User: The target is ADP-ribosylation factor GTPase-activating protein 1: MASPRTRRVLKEVRTQDENNLCFECGAFNPQWVSVTYGIWICLECSGKHRGLGVHLSFVRSVTMDKWKDIELEKMKAGGNGKFRLFLEIQDDYDPSWSLQEKYNSRAAALFRDKVRWYICRVKKSI

The starting binder is a nanobody: EVQLVESGGGLVQPGGSLRLSCAASGFTSNVIGMGWFRQAPGQEREFVAWIRLVGGTTYYSDSAKGRFTISRDNAKNTVYLQMNSLKPEDTGVYFCAKLSYDPVTRRGIKSWGQGTQVTVSS

Predicted complex (target, then binder):
Amino acid sequence: MASPRTRRVLKEVRTQDENNLCFECGAFNPQWVSVTYGIWICLECSGKHRGLGVHLSFVRSVTMDKWKDIELEKMKAGGNGKFRLFLEIQDDYDPSWSLQEKYNSRAAALFRDKVRWYICRVKKSI
Amino acid sequence: EVQLVESGGGLVQPGGSLRLSCAASGFTSNVIGMGWFRQAPGQEREFVAWIRLVGGTTYYSDSAKGRFTISRDNAKNTVYLQMNSLKPEDTGVYFCAKLSYDPVTRRGIKSWGQGTQVTVSS
Repeated sequence: MASPRTRRVLKEVRTQDENNLCFECGAFNPQWVSVTYGIWICLECSGKHRGLGVHLSFVRSVTMDKWKDIELEKMKAGGNGKFRLFLEIQDDYDPSWSLQEKYNSRAAALFRDKVRWYICRVKKSI
Repeated sequence: EVQLVESGGGLVQPGGSLRLSCAASGFTSNVIGMGWFRQAPGQEREFVAWIRLVGGTTYYSDSAKGRFTISRDNAKNTVYLQMNSLKPEDTGVYFCAKLSYDPVTRRGIKSWGQGTQVTVSS
């Protein structure tokens, strides 16, 4: 079960960066995330993300899972809007990508590195 | 076909301002977004600003936030980049870019203008 603090942080993050709509299909009020990219996804899309493997997408339930502080920081570093923009501006971006193609792309790998870099910088400034 | 023509580049002193324009003839359906990239000699082209057609959401690079503003004028089919508080590191060729979607092939198409030179030097 997510702690009261975790629920408060995620409630705030949900109001930002287009996070109120499923990143993949646009379904309203997603209750799942991929921590890897800080994106919000619906139940159906969360199942598809689990099929990618944890190395490509680490799925969490907003309410049912226990959260680590670093996972909350990844949700702040990423986001639906941030990741969508990042993909759209990449030279290799193809809006017709399958889920497998998208998350195995160079663009997705760069965004994973961008989120990791952000976390390293935040940790150092504490 | 959509043609992209940039204008408004030039030589300015540090702290100065410029407004770049990108005229898009035949600004049609299937456009996802438009924006600006820049390239300094010997460097890779880098993102500056982006505006999505639907909803009008704007995005900026870290170096552009607070200094640059992207906007569009549908009546003139033009996208603008207002650049304030310019620095020598902003020097480069600024390219307008358009992302569209081909409904037949279902592929994304990125179109580029020829670029306009911006030089910030004392």

Where do they meet?

Expert: The structures and binding outcomes here are all computed, not measured. Numbering is sequential along each chain, not by an antibody scheme.

The target's helical Leu85 and Ile89 form a hydrophobic patch, covered by the binder's framework Phe37 and Phe47 and CDR2 Trp50 and Tyr59. Beside it, target Glu88 takes polar contacts from binder Trp50, Arg52 and Lys110. CDR3 also meets the target loop spanning Tyr93 to Ser96. This starting design is our first reference.

User: True or false: relative to the reference, I32H, W50I and R52M would favor binding.

Expert: False; they are predicted to disfavor it greatly, so the reference stays. In it, Trp50 covers target Leu85 and Ile89 and hydrogen-bonds to Glu88, which also forms a salt bridge with binder Arg52 and grazes CDR1 Ile32. The new design has no reliable pose. Isoleucine and methionine cannot supply those polar bonds, a plausible cause.

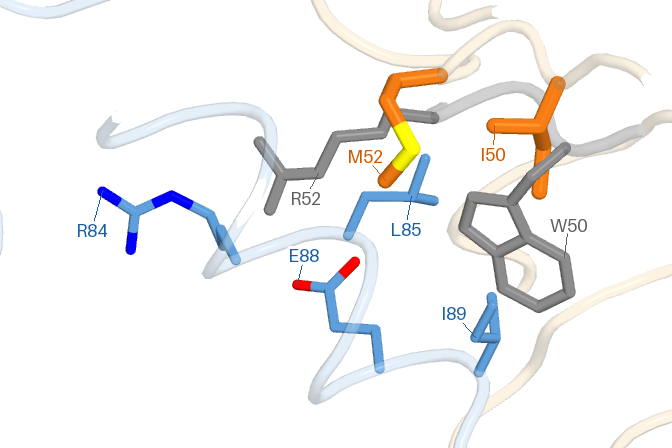
W50I and R52M, with old side chains gray, new ones orange, and target Arg84, Leu85, Glu88 and Ile89 blue. These views use one predicted model apiece and draw its polar contacts as dashes; the text follows the consensus of the predictions, so the two can differ.

User: Classify the effect of R52P, T57L, R106Q and K110R on binding as increased, decreased or unchanged.

Expert: Sharply decreased, in the prediction. Reference Thr57 skims target Glu18, while binder Arg106 and Lys110 hydrogen-bond to target Ser96 and Glu88 respectively. The new contacts are uncertain. Proline removes Arg52's salt bridge and may distort CDR2, but any of the replacements could contribute.

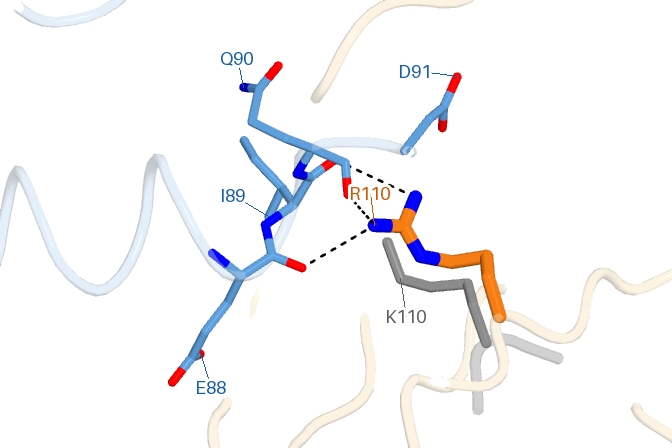
K110R beside target Glu88, Ile89, Gln90 and Asp91.

User: I wonder whether Y101R makes this a weaker binder.

Expert: Not weaker, just about equivalent as modelled, so Tyr101 stays. Both side chains at this CDR3 position rest against target Pro95, suggesting that arginine's hydrocarbon stem can stand in for the ring.

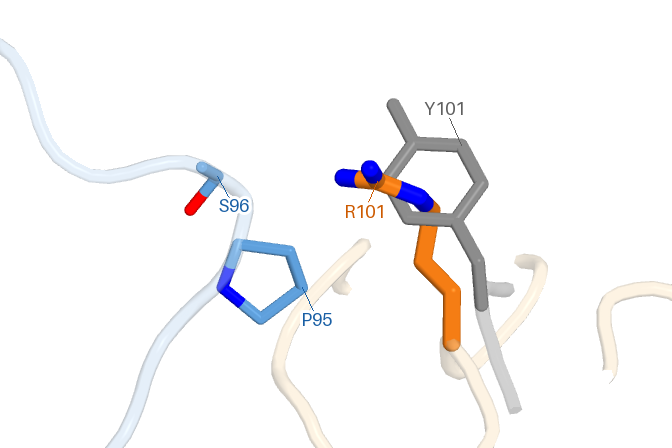
Y101R beside target Pro95 and Ser96.

User: True or false: R52Y, Y101E and G108Q would favor binding.

Expert: False; predicted binding is far worse. The reference has Arg52 paired with target Glu88, Tyr101 against target Pro95, and Gly108 just reaching target Asp94 and Pro95. This design cannot be placed confidently. Removing a positive charge and adding a negative one probably suits this acidic surface poorly.

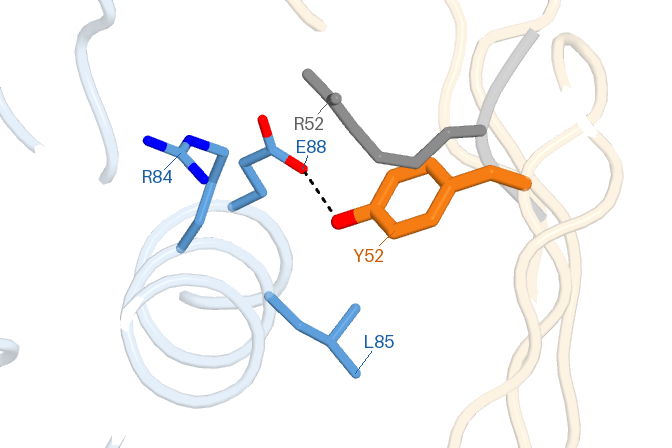
R52Y beside target Arg84, Leu85 and Glu88.

User: Classify the effect of V31T, I32P and G108W on binding.

Expert: Increased, by prediction, and this design becomes the reference. Trp108 lies against target Asp94 and Pro95, which glycine hardly reached. Binder position 32 trades a glancing contact with target Glu88 for packing on Pro95, while position 31 makes no lasting contact either way.

Binder Lys110 gains packing on target Ile89 and a salt bridge to Asp91, though binder Leu99 and Tyr101 leave target Glu88 and Pro95 respectively. Aromatic rings pack well on proline, so tryptophan may explain the gain, but its effect is not isolated.

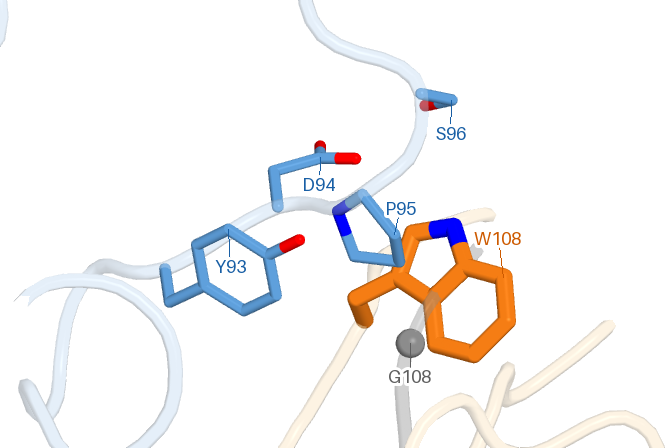
G108W beside target Tyr93, Asp94, Pro95 and Ser96.

User: Might P32I, M34E and W108S make it a weaker binder?

Expert: Yes, a much weaker one is predicted. Binder positions 32 and 108 still touch target Pro95, and position 34 still has no steady contact. Ser108 hydrogen-bonds to the backbone of target Tyr93 but gives up packing on Asp94, and binder Lys110 loses its salt bridge. Losing the broad ring may outweigh the added packing by binder Leu99 and Tyr101.

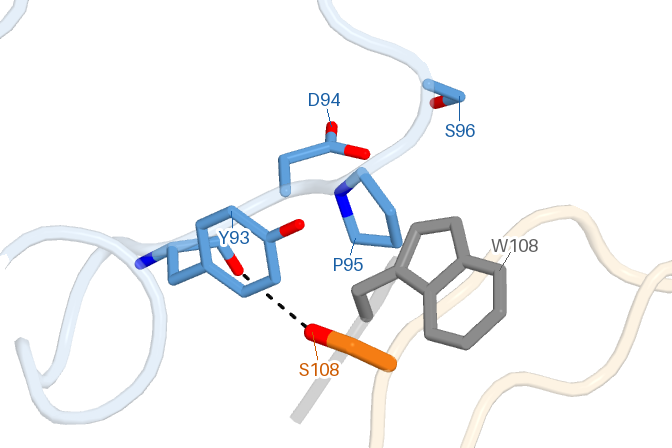
W108S beside the target loop from Tyr93 to Ser96.

User: True or false: P32W, W50K, W108R and K110R would favor binding.

Expert: False; they are expected to disfavor it heavily, and no dependable pose emerges. The reference's tryptophans cover target Leu85, Ile89 and Pro95. Flexible, charged replacements probably match those nonpolar surfaces badly, although the other changes may also matter.

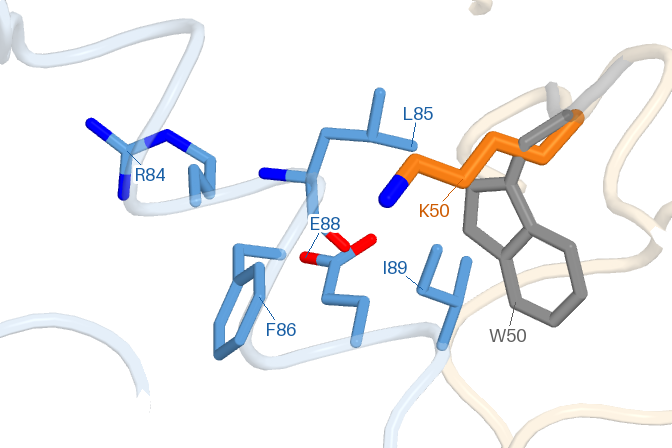
W50K laid onto the reference pose, near target Leu85, Glu88 and Ile89.

User: Classify P32V, L53R, W108G and K110R: is binding increased, decreased or unchanged?

Expert: Computed binding is greatly decreased, with the pose unresolved. Reference Leu53 has no steady partner, but Pro32 and Trp108 both meet target Pro95, and binder Lys110 engages target Ile89 and Asp91. Glycine removes the ring, and arginine may not reproduce lysine's geometry; blame cannot be divided.

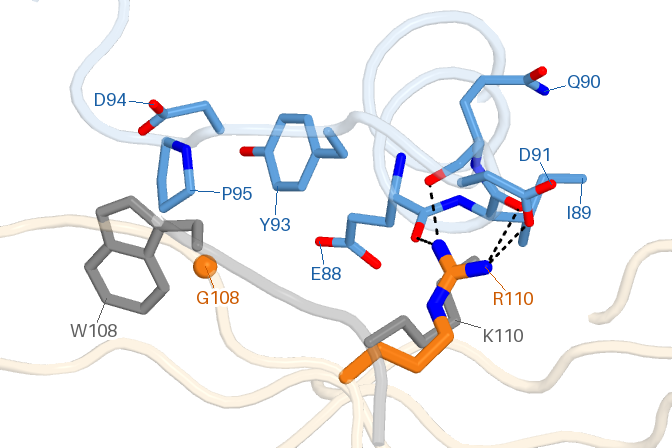
K110R and W108G beside target Ile89, Asp91, Asp94 and Pro95.

User: I wonder whether P32W, W50K, Y59F and K110Q weaken binding.

Expert: Yes, severely, according to the prediction. Without a trustworthy pose, chemistry is the only guide. Phenylalanine lacks the hydroxyl that Tyr59 offers target Glu18, glutamine cannot form Lys110's salt bridge to target Asp91, and Lys50 puts charge where a ring covered the hydrophobic patch.

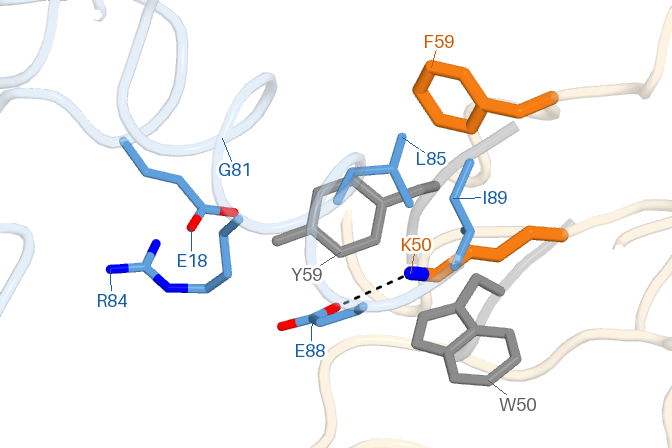
W50K and Y59F beside target Glu18, Leu85, Glu88 and Ile89.

User: True or false: R52K, Y59F and L99F would favor binding.

Expert: False; modelled binding is far poorer, and the placement is uncertain. Reference Arg52, Tyr59 and Leu99 contact target Glu88, Glu18 and Tyr93 respectively. Even these conservative replacements remove arginine's forked bonding group and tyrosine's hydroxyl while adding bulk at 99, any of which could hurt.

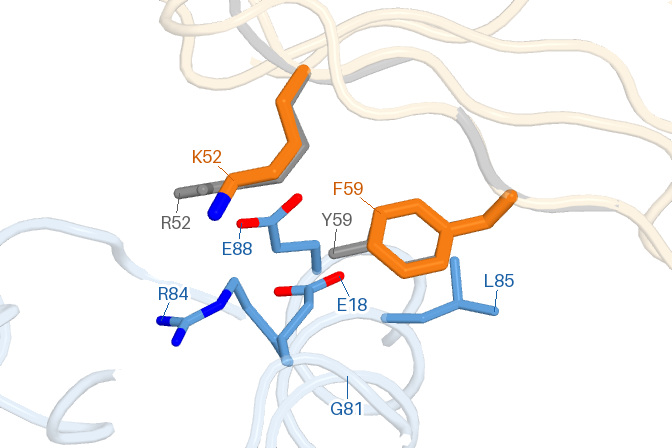
Y59F and R52K laid onto the reference pose, near target Glu18, Arg84, Leu85 and Glu88.

User: Classify the effect of P32I alone.

Expert: Predicted binding is increased, making this the reference, with Thr31 and Trp108 retained. Ile32 keeps proline's contact with target Pro95 and also reaches Glu88, as binder Leu99 now does again. The extra packing appears to outweigh the loss of binder Lys110's salt bridge to target Asp91.

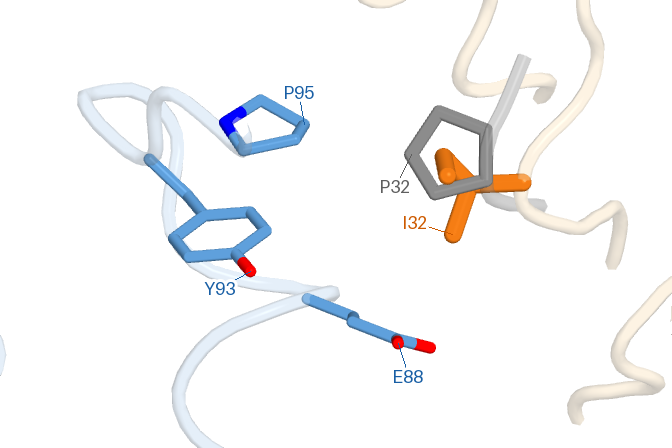
P32I beside target Glu88, Tyr93 and Pro95.

User: Can you tell me if L53A makes it a weaker binder?

Expert: Not weaker; it is predicted to be roughly equivalent, and Leu53 stays. Neither side chain at this CDR2 position contacts the target steadily, which probably explains the indifference.

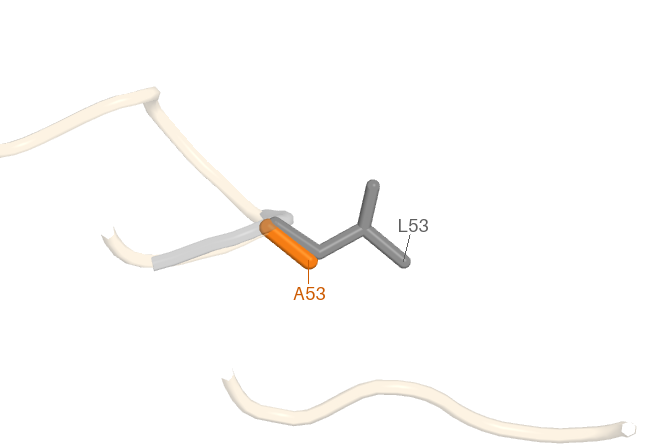
L53A, with no target residue near enough to draw.

User: True or false: M34E, L99T and S100T would favor binding.

Expert: False; binding is expected to be essentially unaffected, so the reference holds. Leu99 packs against target Glu88 and Tyr93, whereas threonine only brushes Glu88. Binder Ile32 switches from target Glu88 to Tyr93, and binder Lys110 regains its salt bridge, perhaps compensating. Binder positions 34 and 100 have no stable target contact before or after.

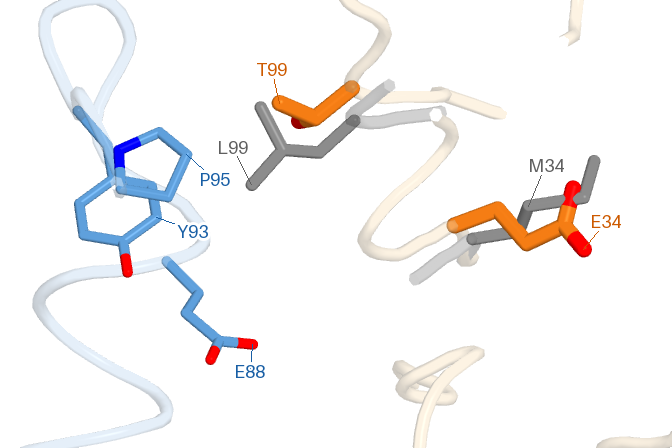
L99T and M34E, with target Glu88, Tyr93 and Pro95.

User: Classify the effect of S29F on binding.

Expert: Decreased, as computed, so Ser29 stays. Neither residue at this CDR1 position engages the target consistently, and the contacts do not explain the loss.

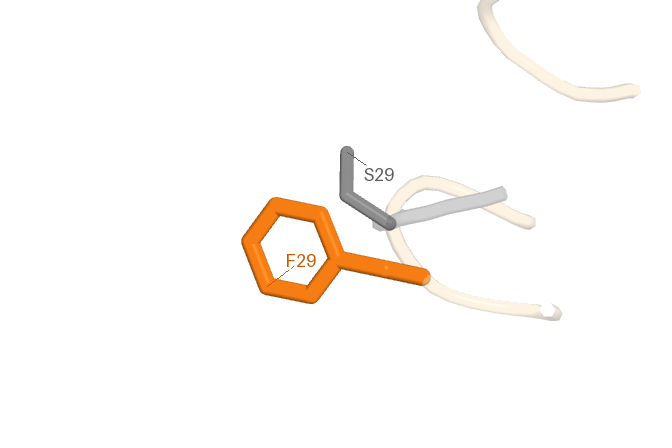
S29F, with no target residue close enough to show.

User: I wonder whether I32P, M34E, L99T and S100T together make it weaker.

Expert: Not weaker; it is predicted to be far stronger, in fact, and becomes the reference. Pro32 keeps target Pro95 but releases Glu88, and binder Thr99 only grazes target Glu88 and Tyr93. Binder Glu34 and Thr100 have no steady target partners. Binder Trp50 adds packing on target Glu88, while Lys110 loses its hydrogen bond to target Ile89's backbone.

These contacts hardly explain so large a gain. Yet only Pro32 separates this from the neutral M34E, L99T, S100T design, although isoleucine was better earlier. The preference at 32 seems to depend on its surroundings, perhaps through loop shape.

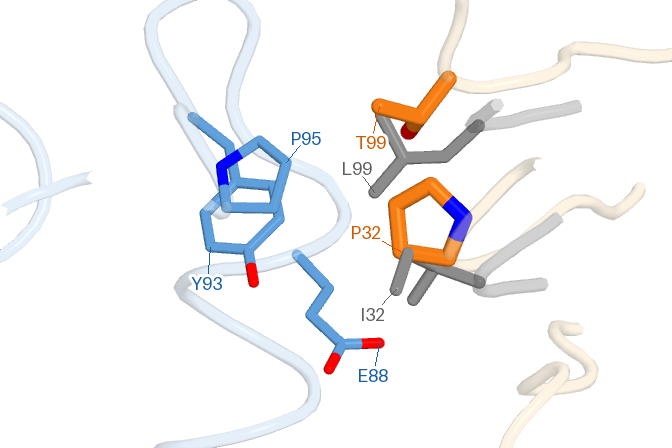
I32P and L99T beside target Glu88, Tyr93 and Pro95.

User: True or false: T99L would favor binding.

Expert: False; it is predicted to disfavor binding, so Thr99 stays. Leucine packs against target Tyr93, which threonine scarcely reaches, so the contacts alone would mislead. The smaller residue may fit better alongside binder Pro32 and Glu34.

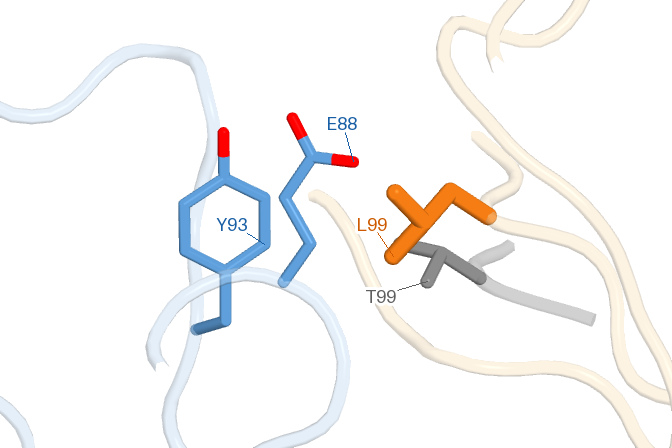
T99L beside target Glu88 and Tyr93.

User: Classify the effect of P32V, T57S and Y59A.

Expert: Predicted binding is greatly decreased, and the pose shifts. Ala59 keeps target Leu85 but loses tyrosine's hydrogen bond to Glu18 and its packing on Glu18 and Gly81. Binder Val32 leaves target Pro95 and merely skims Glu88, while binder Ser57 loses a faint contact with target Glu18. Binder Lys110 also loses its packing on target Ile89 and its bond to Gln90's backbone. Trimming several supports at once probably lets the binder slide.

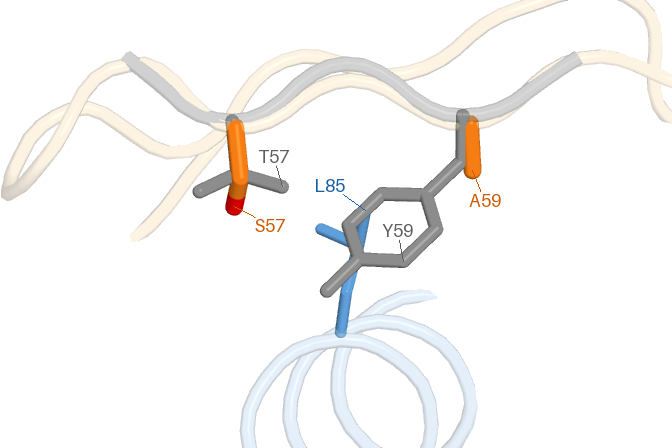
Y59A and T57S near target Leu85, with the old binder laid onto the new pose.

User: Which design is best overall?

Expert: The one carrying V31T, I32P, M34E, L99T, S100T and G108W. It is predicted to bind far better than the start, with a confidently modelled interface.

Its sequence is: EVQLVESGGGLVQPGGSLRLSCAASGFTSNTPGEGWFRQAPGQEREFVAWIRLVGGTTYYSDSAKGRFTISRDNAKNTVYLQMNSLKPEDTGVYFCAKTTYDPVTRRWIKSWGQGTQVTVSS

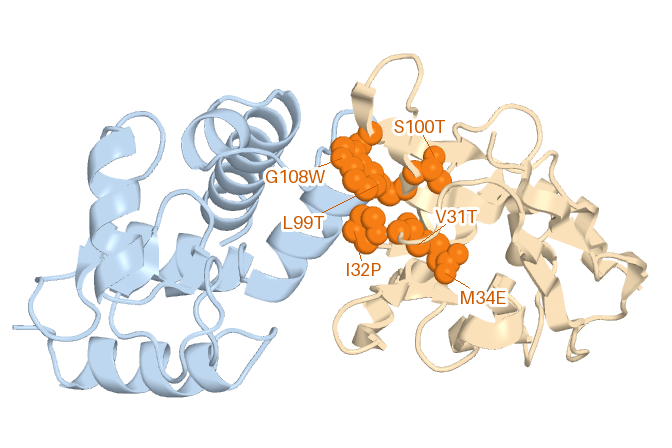
The final complex, with the target pale blue, the binder pale orange, and side chains that differ from the start as orange spheres.

User: What does this target want from a binder?

Expert: The predictions favor aromatic cover for target Leu85 and Ile89, supplied by binder Phe37, Phe47, Trp50 and Tyr59. Around that patch, they favor specific polar partners: Trp50 and Arg52 for target Glu88, Tyr59's hydroxyl for target Glu18, and Lys110 for the target backbone at Glu88 and Gln90. At target Asp94 and Pro95, they favor a broad ring at binder position 108. Binder Pro32 also meets that proline, and is preferred when accompanied by Glu34, Thr99 and Thr100.

Designs that replace binder Trp50, Arg52, Tyr59, Trp108 or Lys110 all fare much worse, so such changes look best avoided, though each is seen only in combination. Single replacements argue against phenylalanine at binder position 29 and, in the final setting, leucine at 99.